Researcher: An aspartate in a target loop, met by two lysines from the binder, marks this site on THO complex subunit 1-like isoform X1 from Montipora capricornis.

The target sequence is: MDLAQKTRKNEEQEMDKSSEAEALDQSFSYKSGTPSRDDVLLIAHELGTKWKMLGRVLDVSEPVLEQIEKDNDELSERCYKVLIRWQERFASEATYQRLAQALQHPPVDRAALAVKYCEKKTG

The starting 65-residue minibinder is: QLLALLAAGPYSAANKRFFKSEYKFYKKQYKKYKKWYNPDDEDIKALYEWLKRIVKLLKKALKKA

Structure prediction before any mutation:
């Protein structure tokens, strides 16, 4: 009877600096600071029905979202107001990076807007 | 992009700092929507389940490194 207890080998993987560099390379360069008025207006016209979910992911409160919904009939107006209220509440923390991440999350599902308006263009 | 970074591990110090910032941000919202959870509201349900998942993944990533 051979002892076949060789499956307990546990090879500790070495620290992978290449993986760290790859992860940093996958991070998009976002525009600095807070979204410009022009970008906010453009996003507001393309965001569509996801305005309320975007507000939630950006930590805009439910009472504010309900007020925006009640006061505005058009989706573009609702979207614009959500972004403005977000910028007013979070000031310098209302960054392009935060907006881009929120747009990419599945509940919002508007990654194309993050690419189009939030990513820094280098080409 | 966050999901891609979480999947790539092992994690650098730079990635851990990013994950810590994201964890703090989404954990606040997770706690809020856990209290406000309404299974009859499909949007809130979807948001809550996503927050639960992303917070769990971020916590695991921060603990493993």
């Amino acid at each position: 009877m051979d002892l076949a207890q060789k499956t307990r080998k546990n090879e500790e993987q070495e620290m992978d600096k290449s993986s760290e560099a790859e992860a940093l390379d996958q991070s998009f360069s976002y525009k600095s600071g807070t979204p410009s008025r022009d970008d906010v207006l453009l996003i507001a016209h393309e965001l569509g029905t996801k305005w309320k979910m975007l507000g939630r992911v950006l930590d805009v409160s439910e009472p504010v979202l309900e007020q925006i919904e009640k006061d505005n009939d058009e989706l573009s107006e609702r979207c614009y107001k959500v972004l403005i209220r977000w910028q007013e509440r979070f000031a310098s923390e209302a960054t392009y990076q935060r907006l881009a991440q929120a747009l990419q999350h599945p509940p919002v599902d508007r990654a194309a807007l993050a690419v189009k308006y939030c990513e820094k263009k280098t080409g | 992009q966050l999901l891609a970074l979480l999947a790539a591990g092992p994690y650098s110090a730079a990635n851990k700092r990013f994950f810590k910032s994201e964890y703090k941000f989404y954990k606040k919202q997770y706690k809020k929507y856990k209290k406000w959870y309404n299974p009859d509201d499909e949007d809130i349900k979807a948001l809550y389940e996503w927050l639960k998942r992303i917070v769990k993944l971020l916590k695991k990533a921060l603990k493993k490194a």

How do they fit together?

Modeller: Nothing here is measured in a lab: the structures are predictions, and each outcome is judged from the computed interface. The binder's second helix runs past that aspartate, the target's Asp59, and its Arg98. The third helix covers the target's Met53, Arg56 and the loop from His105 to Pro107.

Researcher: True or false: the binder variant Gln1Asn/Tyr33Glu/Trp36Arg would outperform the starting design.

Modeller: False, it is predicted to underperform badly. Originally, Gln1 rests against target Phe28 and Tyr30, while Tyr33 lies against target Arg56 and hydrogen-bonds to Glu62. Trp36 has no steady contact. The candidate cannot be placed reliably. A carboxylate facing the target's Glu62 could be repelled, but that edit is not isolated.

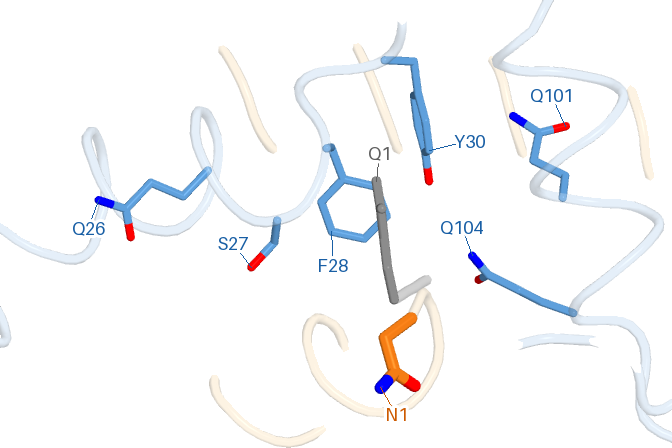
Gln1Asn near target Phe28 and Tyr30, with the old side chain gray, the new one orange and target residues blue. Here and below, any dashes link polar atoms that lie close in one sampled model; the text follows the consensus of the predictions, so the two can differ.

Researcher: Does Gln1Val/Phe25Glu improve binding to the target?

Modeller: No, predicted binding is far worse, with no dependable pose. Valine cannot reproduce Gln1's side-chain hydrogen bond to target Tyr30. Phe25 sits against target Leu58, Asp59 and Arg98, so glutamate there may both sacrifice ring packing and repel Asp59.

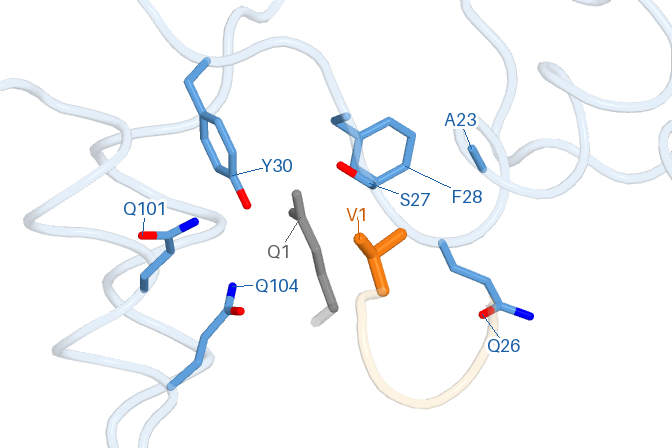
Gln1Val near target Phe28, Tyr30 and Gln104.

Researcher: Does Pro10Glu/Phe18Tyr make this a weaker binder?

Modeller: Yes, it is modelled as weaker. Binder loop position 10 has no steady contact either way. In the second helix, Phe18 leans on target Gln97, whereas tyrosine hydrogen-bonds to target Gln101, and the pose shifts. The added hydroxyl may draw the ring away from a better position.

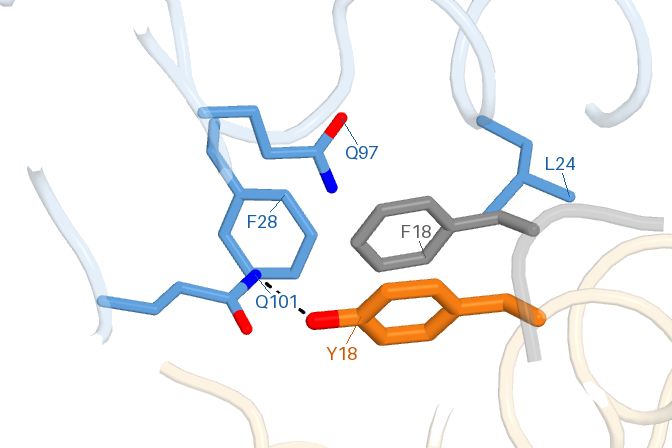
Phe18Tyr with target Gln97 and Gln101.

Researcher: True or false: Tyr26Leu/Asp43Glu would outperform the running best, still the starting design.

Modeller: False, the two are predicted to tie, so neither edit stays. Leu26 replaces a hydrogen bond to target His105 with packing. The longer Glu43 keeps contact with target Met53 and adds a salt bridge to Arg56. The binder's Trp50 gains a hydrogen bond to target His105, while its Gln1 loses packing against target Tyr30. Gains and losses may cancel.

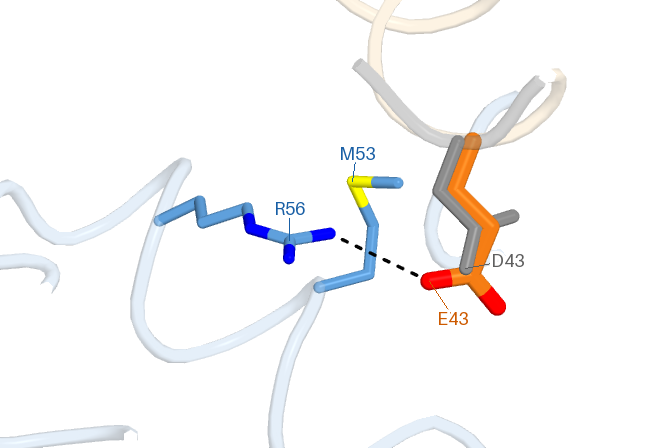
Asp43Glu with target Met53 and Arg56.

Researcher: Does Lys28Ile/Leu47Met improve binding?

Modeller: No, computed binding is much worse, and the placement is uncertain. Isoleucine cannot keep Lys28's salt bridge with target Asp59. Leu47, in the third helix, nestles against target Met53 and Arg56, where a more flexible methionine might fit less well. Either edit could be responsible.

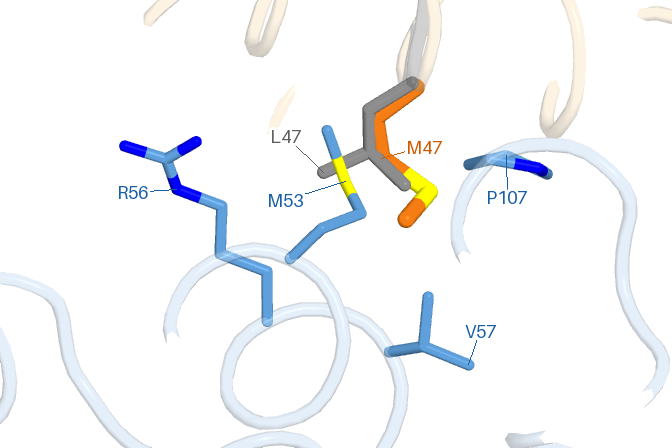
Leu47Met, overlaid on the earlier design's pose, with target Met53 and Arg56.

Researcher: Does Phe18Ile/Lys32His weaken binding?

Modeller: Yes, greatly, in the prediction, and no reliable pose emerges. Isoleucine removes the ring that meets target Gln97. Histidine is shorter than lysine and mostly uncharged, so it probably cannot maintain Lys32's salt bridge with target Asp59.

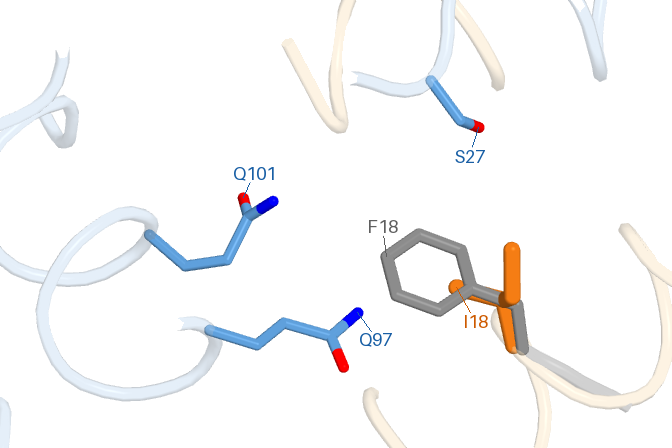
Phe18Ile, overlaid on the earlier design's pose, with target Gln97 and Gln101.

Researcher: True or false: Ala13Thr/Tyr26Val would outperform the running best.

Modeller: False, it is expected to fall far behind, with no trustworthy pose. Ala13 has no steady contact, while Tyr26 hydrogen-bonds to target His105. Leucine is tolerated at 26 in the earlier pair, so losing that bond seems an incomplete explanation. Threonine and valine both branch close to the backbone and may unsettle the second helix.

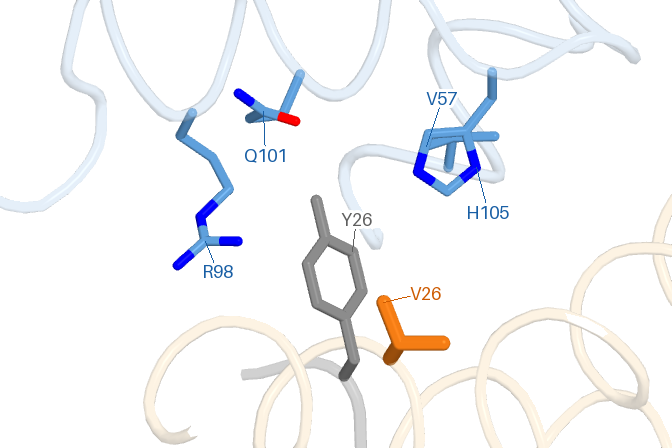
Tyr26Val with target Val57, Gln101 and His105.

Researcher: Does Lys28Arg/Trp50Phe improve binding?

Modeller: Yes, predicted binding improves, and this becomes the running best. Arg28 keeps the salt bridge with target Asp59 without the lysine's close approach to the target's positive Arg89, which may ease repulsion. Phe50 covers target His105, Pro106 and Pro107 as tryptophan does, so a smaller ring seems sufficient. This pair alone cannot show which edit helps.

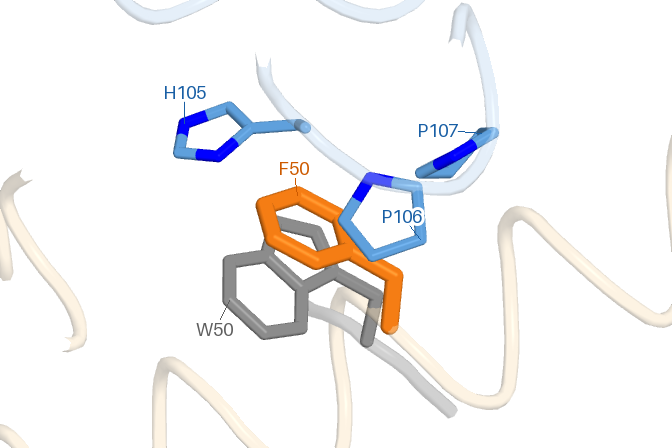
Trp50Phe with target His105, Pro106 and Pro107.

Researcher: Does Gln1Lys/Tyr33Glu make that design a weaker binder?

Modeller: Yes, far weaker by prediction, and it cannot be positioned with confidence. In the running best, Gln1 contacts target Phe28, Tyr30 and Gln104, and Tyr33 spans target Arg56 and Glu62. Both candidates carrying Tyr33Glu fare badly, which casts suspicion on it, although both also alter position 1.

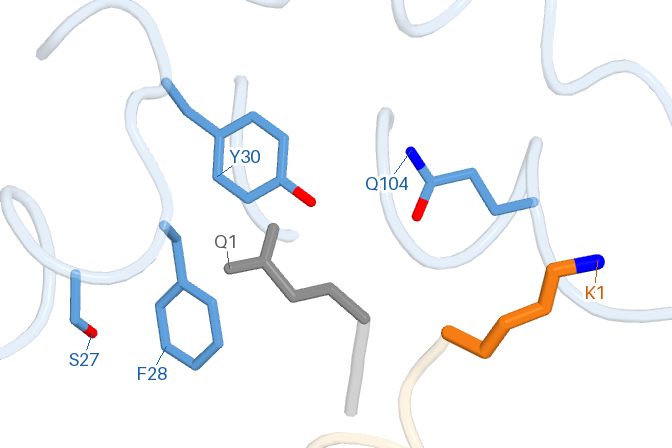
Gln1Lys, overlaid on the earlier design's pose, with target Phe28, Tyr30 and Gln104.

Researcher: True or false: Phe18Leu/Phe25Met would outperform the running best.

Modeller: False, it is computed to do far worse. Leu18 loses hold of target Gln97, and Met25 keeps target Arg98 but not Leu58 or Asp59. The pose shifts, separating binder Gln1 from target Phe28 and breaking binder Glu22's salt bridge to target Arg98. Hydrophobic character alone apparently cannot replace a flat ring at one or both positions.

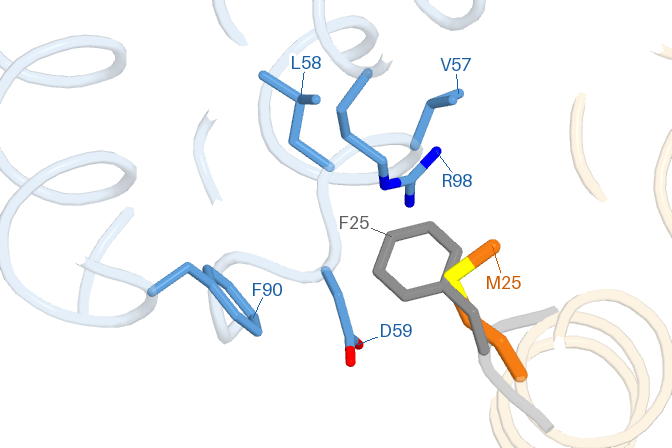
Phe25Met with target Leu58, Asp59 and Arg98.

Researcher: Does Gln29Leu/Lys32Arg improve binding?

Modeller: Yes, modelled binding is stronger, and both edits are carried forward. Leu29 gives up glutamine's hydrogen bond to the backbone of target Val57 and lies against Val57 and Asp59. Arg32 preserves the salt bridge to that aspartate. The pose shifts, and binder Gln1 leaves target Phe28. Nonpolar contact with the valine could help, as could arginine's ability to engage both carboxylate oxygens.

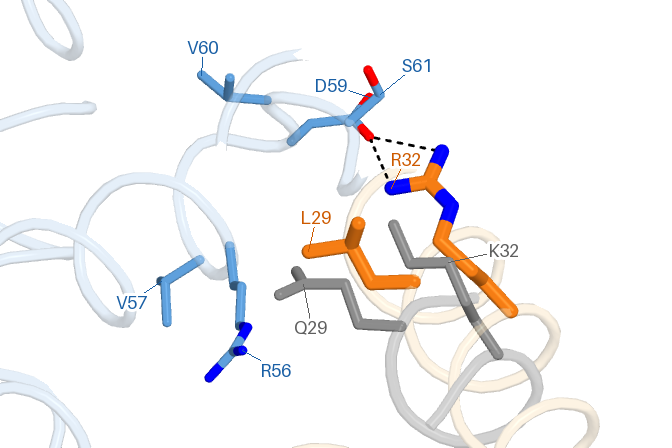
Gln29Leu/Lys32Arg with target Val57 and Asp59.

Researcher: Does Glu22Arg/Asp43Glu weaken binding?

Modeller: Yes, it is predicted to be weaker. Arg22 puts a positive charge beside target Arg98 in place of a salt bridge. As the pose shifts, binder Phe25 loses that arginine, and binder Arg28 approaches target Arg89. Glu43 again bridges to target Arg56. Since Asp43Glu also appears in a tie, the charge reversal is the likelier cause.

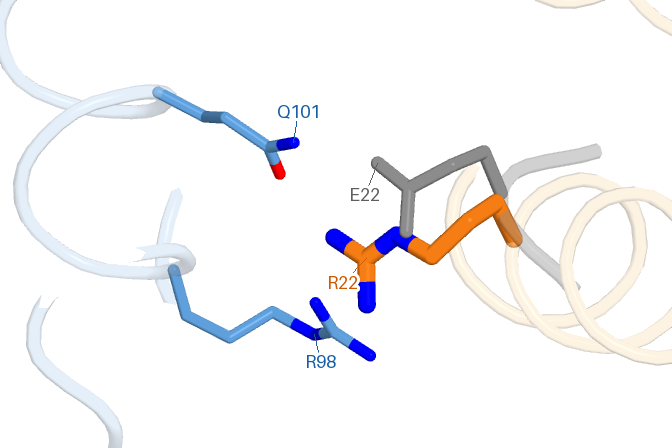
Glu22Arg with target Arg98 and Gln101.

Researcher: True or false: Gln1Ser/Asn15Gln/Phe25Tyr would outperform the running best.

Modeller: True, it is predicted to outperform it, and all three edits stay. In a shifted pose, Tyr25 still lies against target Asp59 and Arg98 and adds hydrogen bonds to the backbone of Val57 and Leu58. Ser1 settles against target Gln104, which Gln1 only grazes, and position 15 loses a faint contact with target Leu24. A hydroxyl anchoring the ring is a plausible explanation, though it is not tested alone.

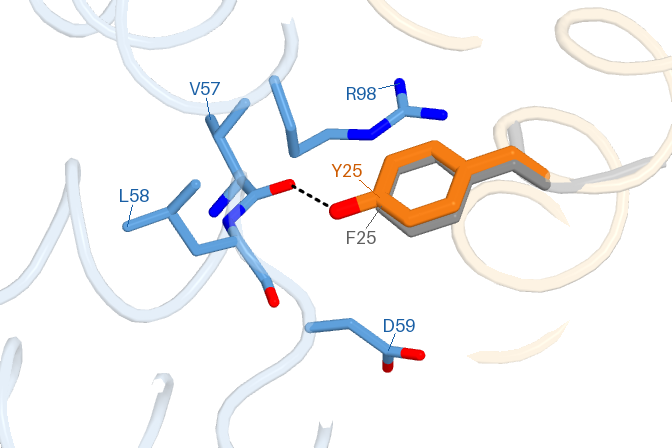
Phe25Tyr with target Val57, Leu58, Asp59 and Arg98.

Researcher: Does Glu42Pro/Ile54Leu improve binding?

Modeller: No, the computed effect is roughly neutral, and neither edit is kept. Both lie in the third helix. Position 42 has no steady contact before or after, and Leu54 merely brushes target His105, so little changes at the interface.

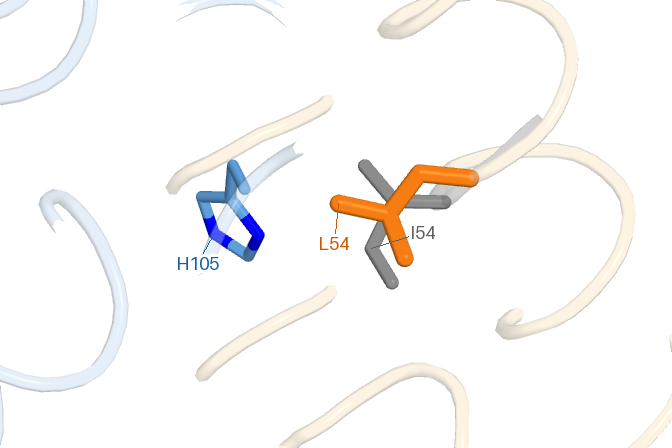
Ile54Leu with target His105.

Researcher: Does Asn38Asp/Phe50Trp make this a weaker binder?

Modeller: No, predicted binding is about unchanged, and the running best stands. Binder loop position 38 makes no steady contact, and either ring at 50 covers target His105 through Pro107. Binder Leu47 gains target Pro107, while binder Ser1 and Leu3 lose target Gln104 and Pro106, respectively. The tie hints that Lys28Arg matters more than Trp50Phe in their earlier gain, though the surrounding sequence now differs.

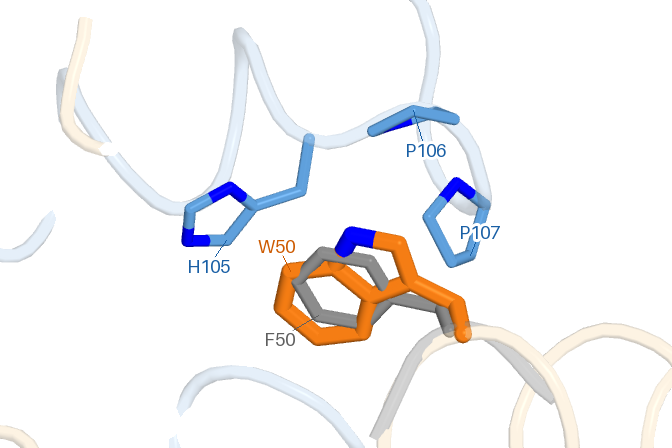
Phe50Trp with target His105, Pro106 and Pro107.

Researcher: True or false: Arg17Tyr/Leu29Glu/Leu47Asn would outperform the running best.

Modeller: False, it is expected to underperform severely, with no reliable placement. Arg17 has no steady contact, but Leu29 meets target Val57 and Asp59, and Leu47 meets target Met53 and Arg56. Making both leucines polar probably costs packing, and Glu29 would bring a negative charge up to the aspartate.

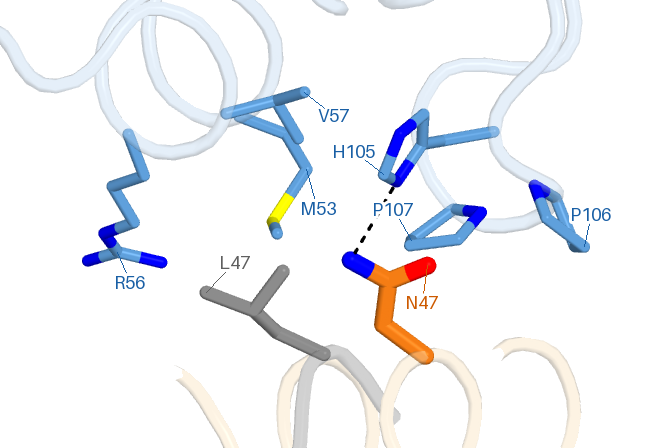
Leu47Asn with target Met53, Arg56 and Val57.

Researcher: Does Tyr25Phe/Phe50Gln improve binding?

Modeller: No, it makes modelled binding worse. Phe25 lacks the hydrogen bonds to the backbone of target Val57 and Leu58. Gln50 still touches target His105 through Pro107 and adds a hydrogen bond to the histidine. Binder Ala46 gains target Pro107, but binder Ser1 and Leu3 lose their packing. The missing hydroxyl, the loss of a ring against the prolines, or both could explain the decline.

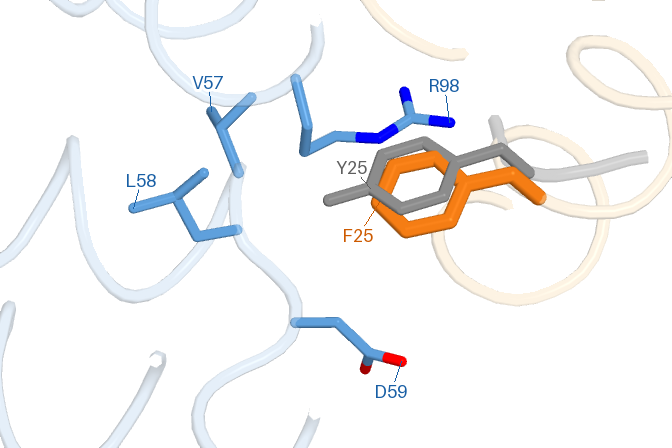
Tyr25Phe with target Val57, Leu58, Asp59 and Arg98.

Researcher: Which design is best overall?

Modeller: The one combining Lys28Arg/Trp50Phe, Gln29Leu/Lys32Arg and Gln1Ser/Asn15Gln/Phe25Tyr. It is predicted to bind far better than the start, and its interface is modelled with confidence.

Its sequence is: SLLALLAAGPYSAAQKRFFKSEYKYYKRLYKRYKKWYNPDDEDIKALYEFLKRIVKLLKKALKKA

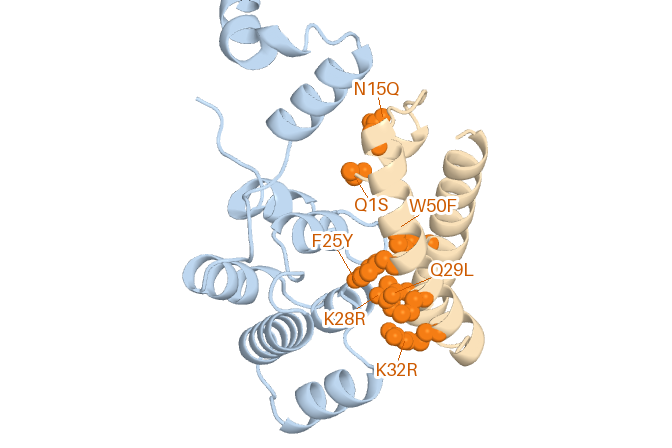
The final complex, with the target pale blue, the binder pale orange and side chains that differ from the start as orange spheres.

Researcher: What does this target want from a binder?

Modeller: The predictions favor surrounding the target's Asp59 with arginines at binder positions 28 and 32, a leucine at 29, and a tyrosine at 25 that reaches the neighboring target backbone. Along the same helix, they favor Phe18 against target Gln97, an acidic Glu22 opposite target Arg98, and Tyr33 across target Arg56 and Glu62. Tyrosine or leucine at 26 appears acceptable beside target His105.

In the third helix, they favor nonpolar Leu47 against target Met53 and Arg56, either acidic residue at 43, and phenylalanine or tryptophan at 50 over the target's two prolines.

They disfavor glutamate at binder positions 25, 29 or 33, positive charge at 22, loss of charge at 28 or 32, valine at 26, and replacing the interface rings at 18, 25 or 50 with nonaromatic side chains. Because every candidate combines edits, each of these single-position preferences remains an inference.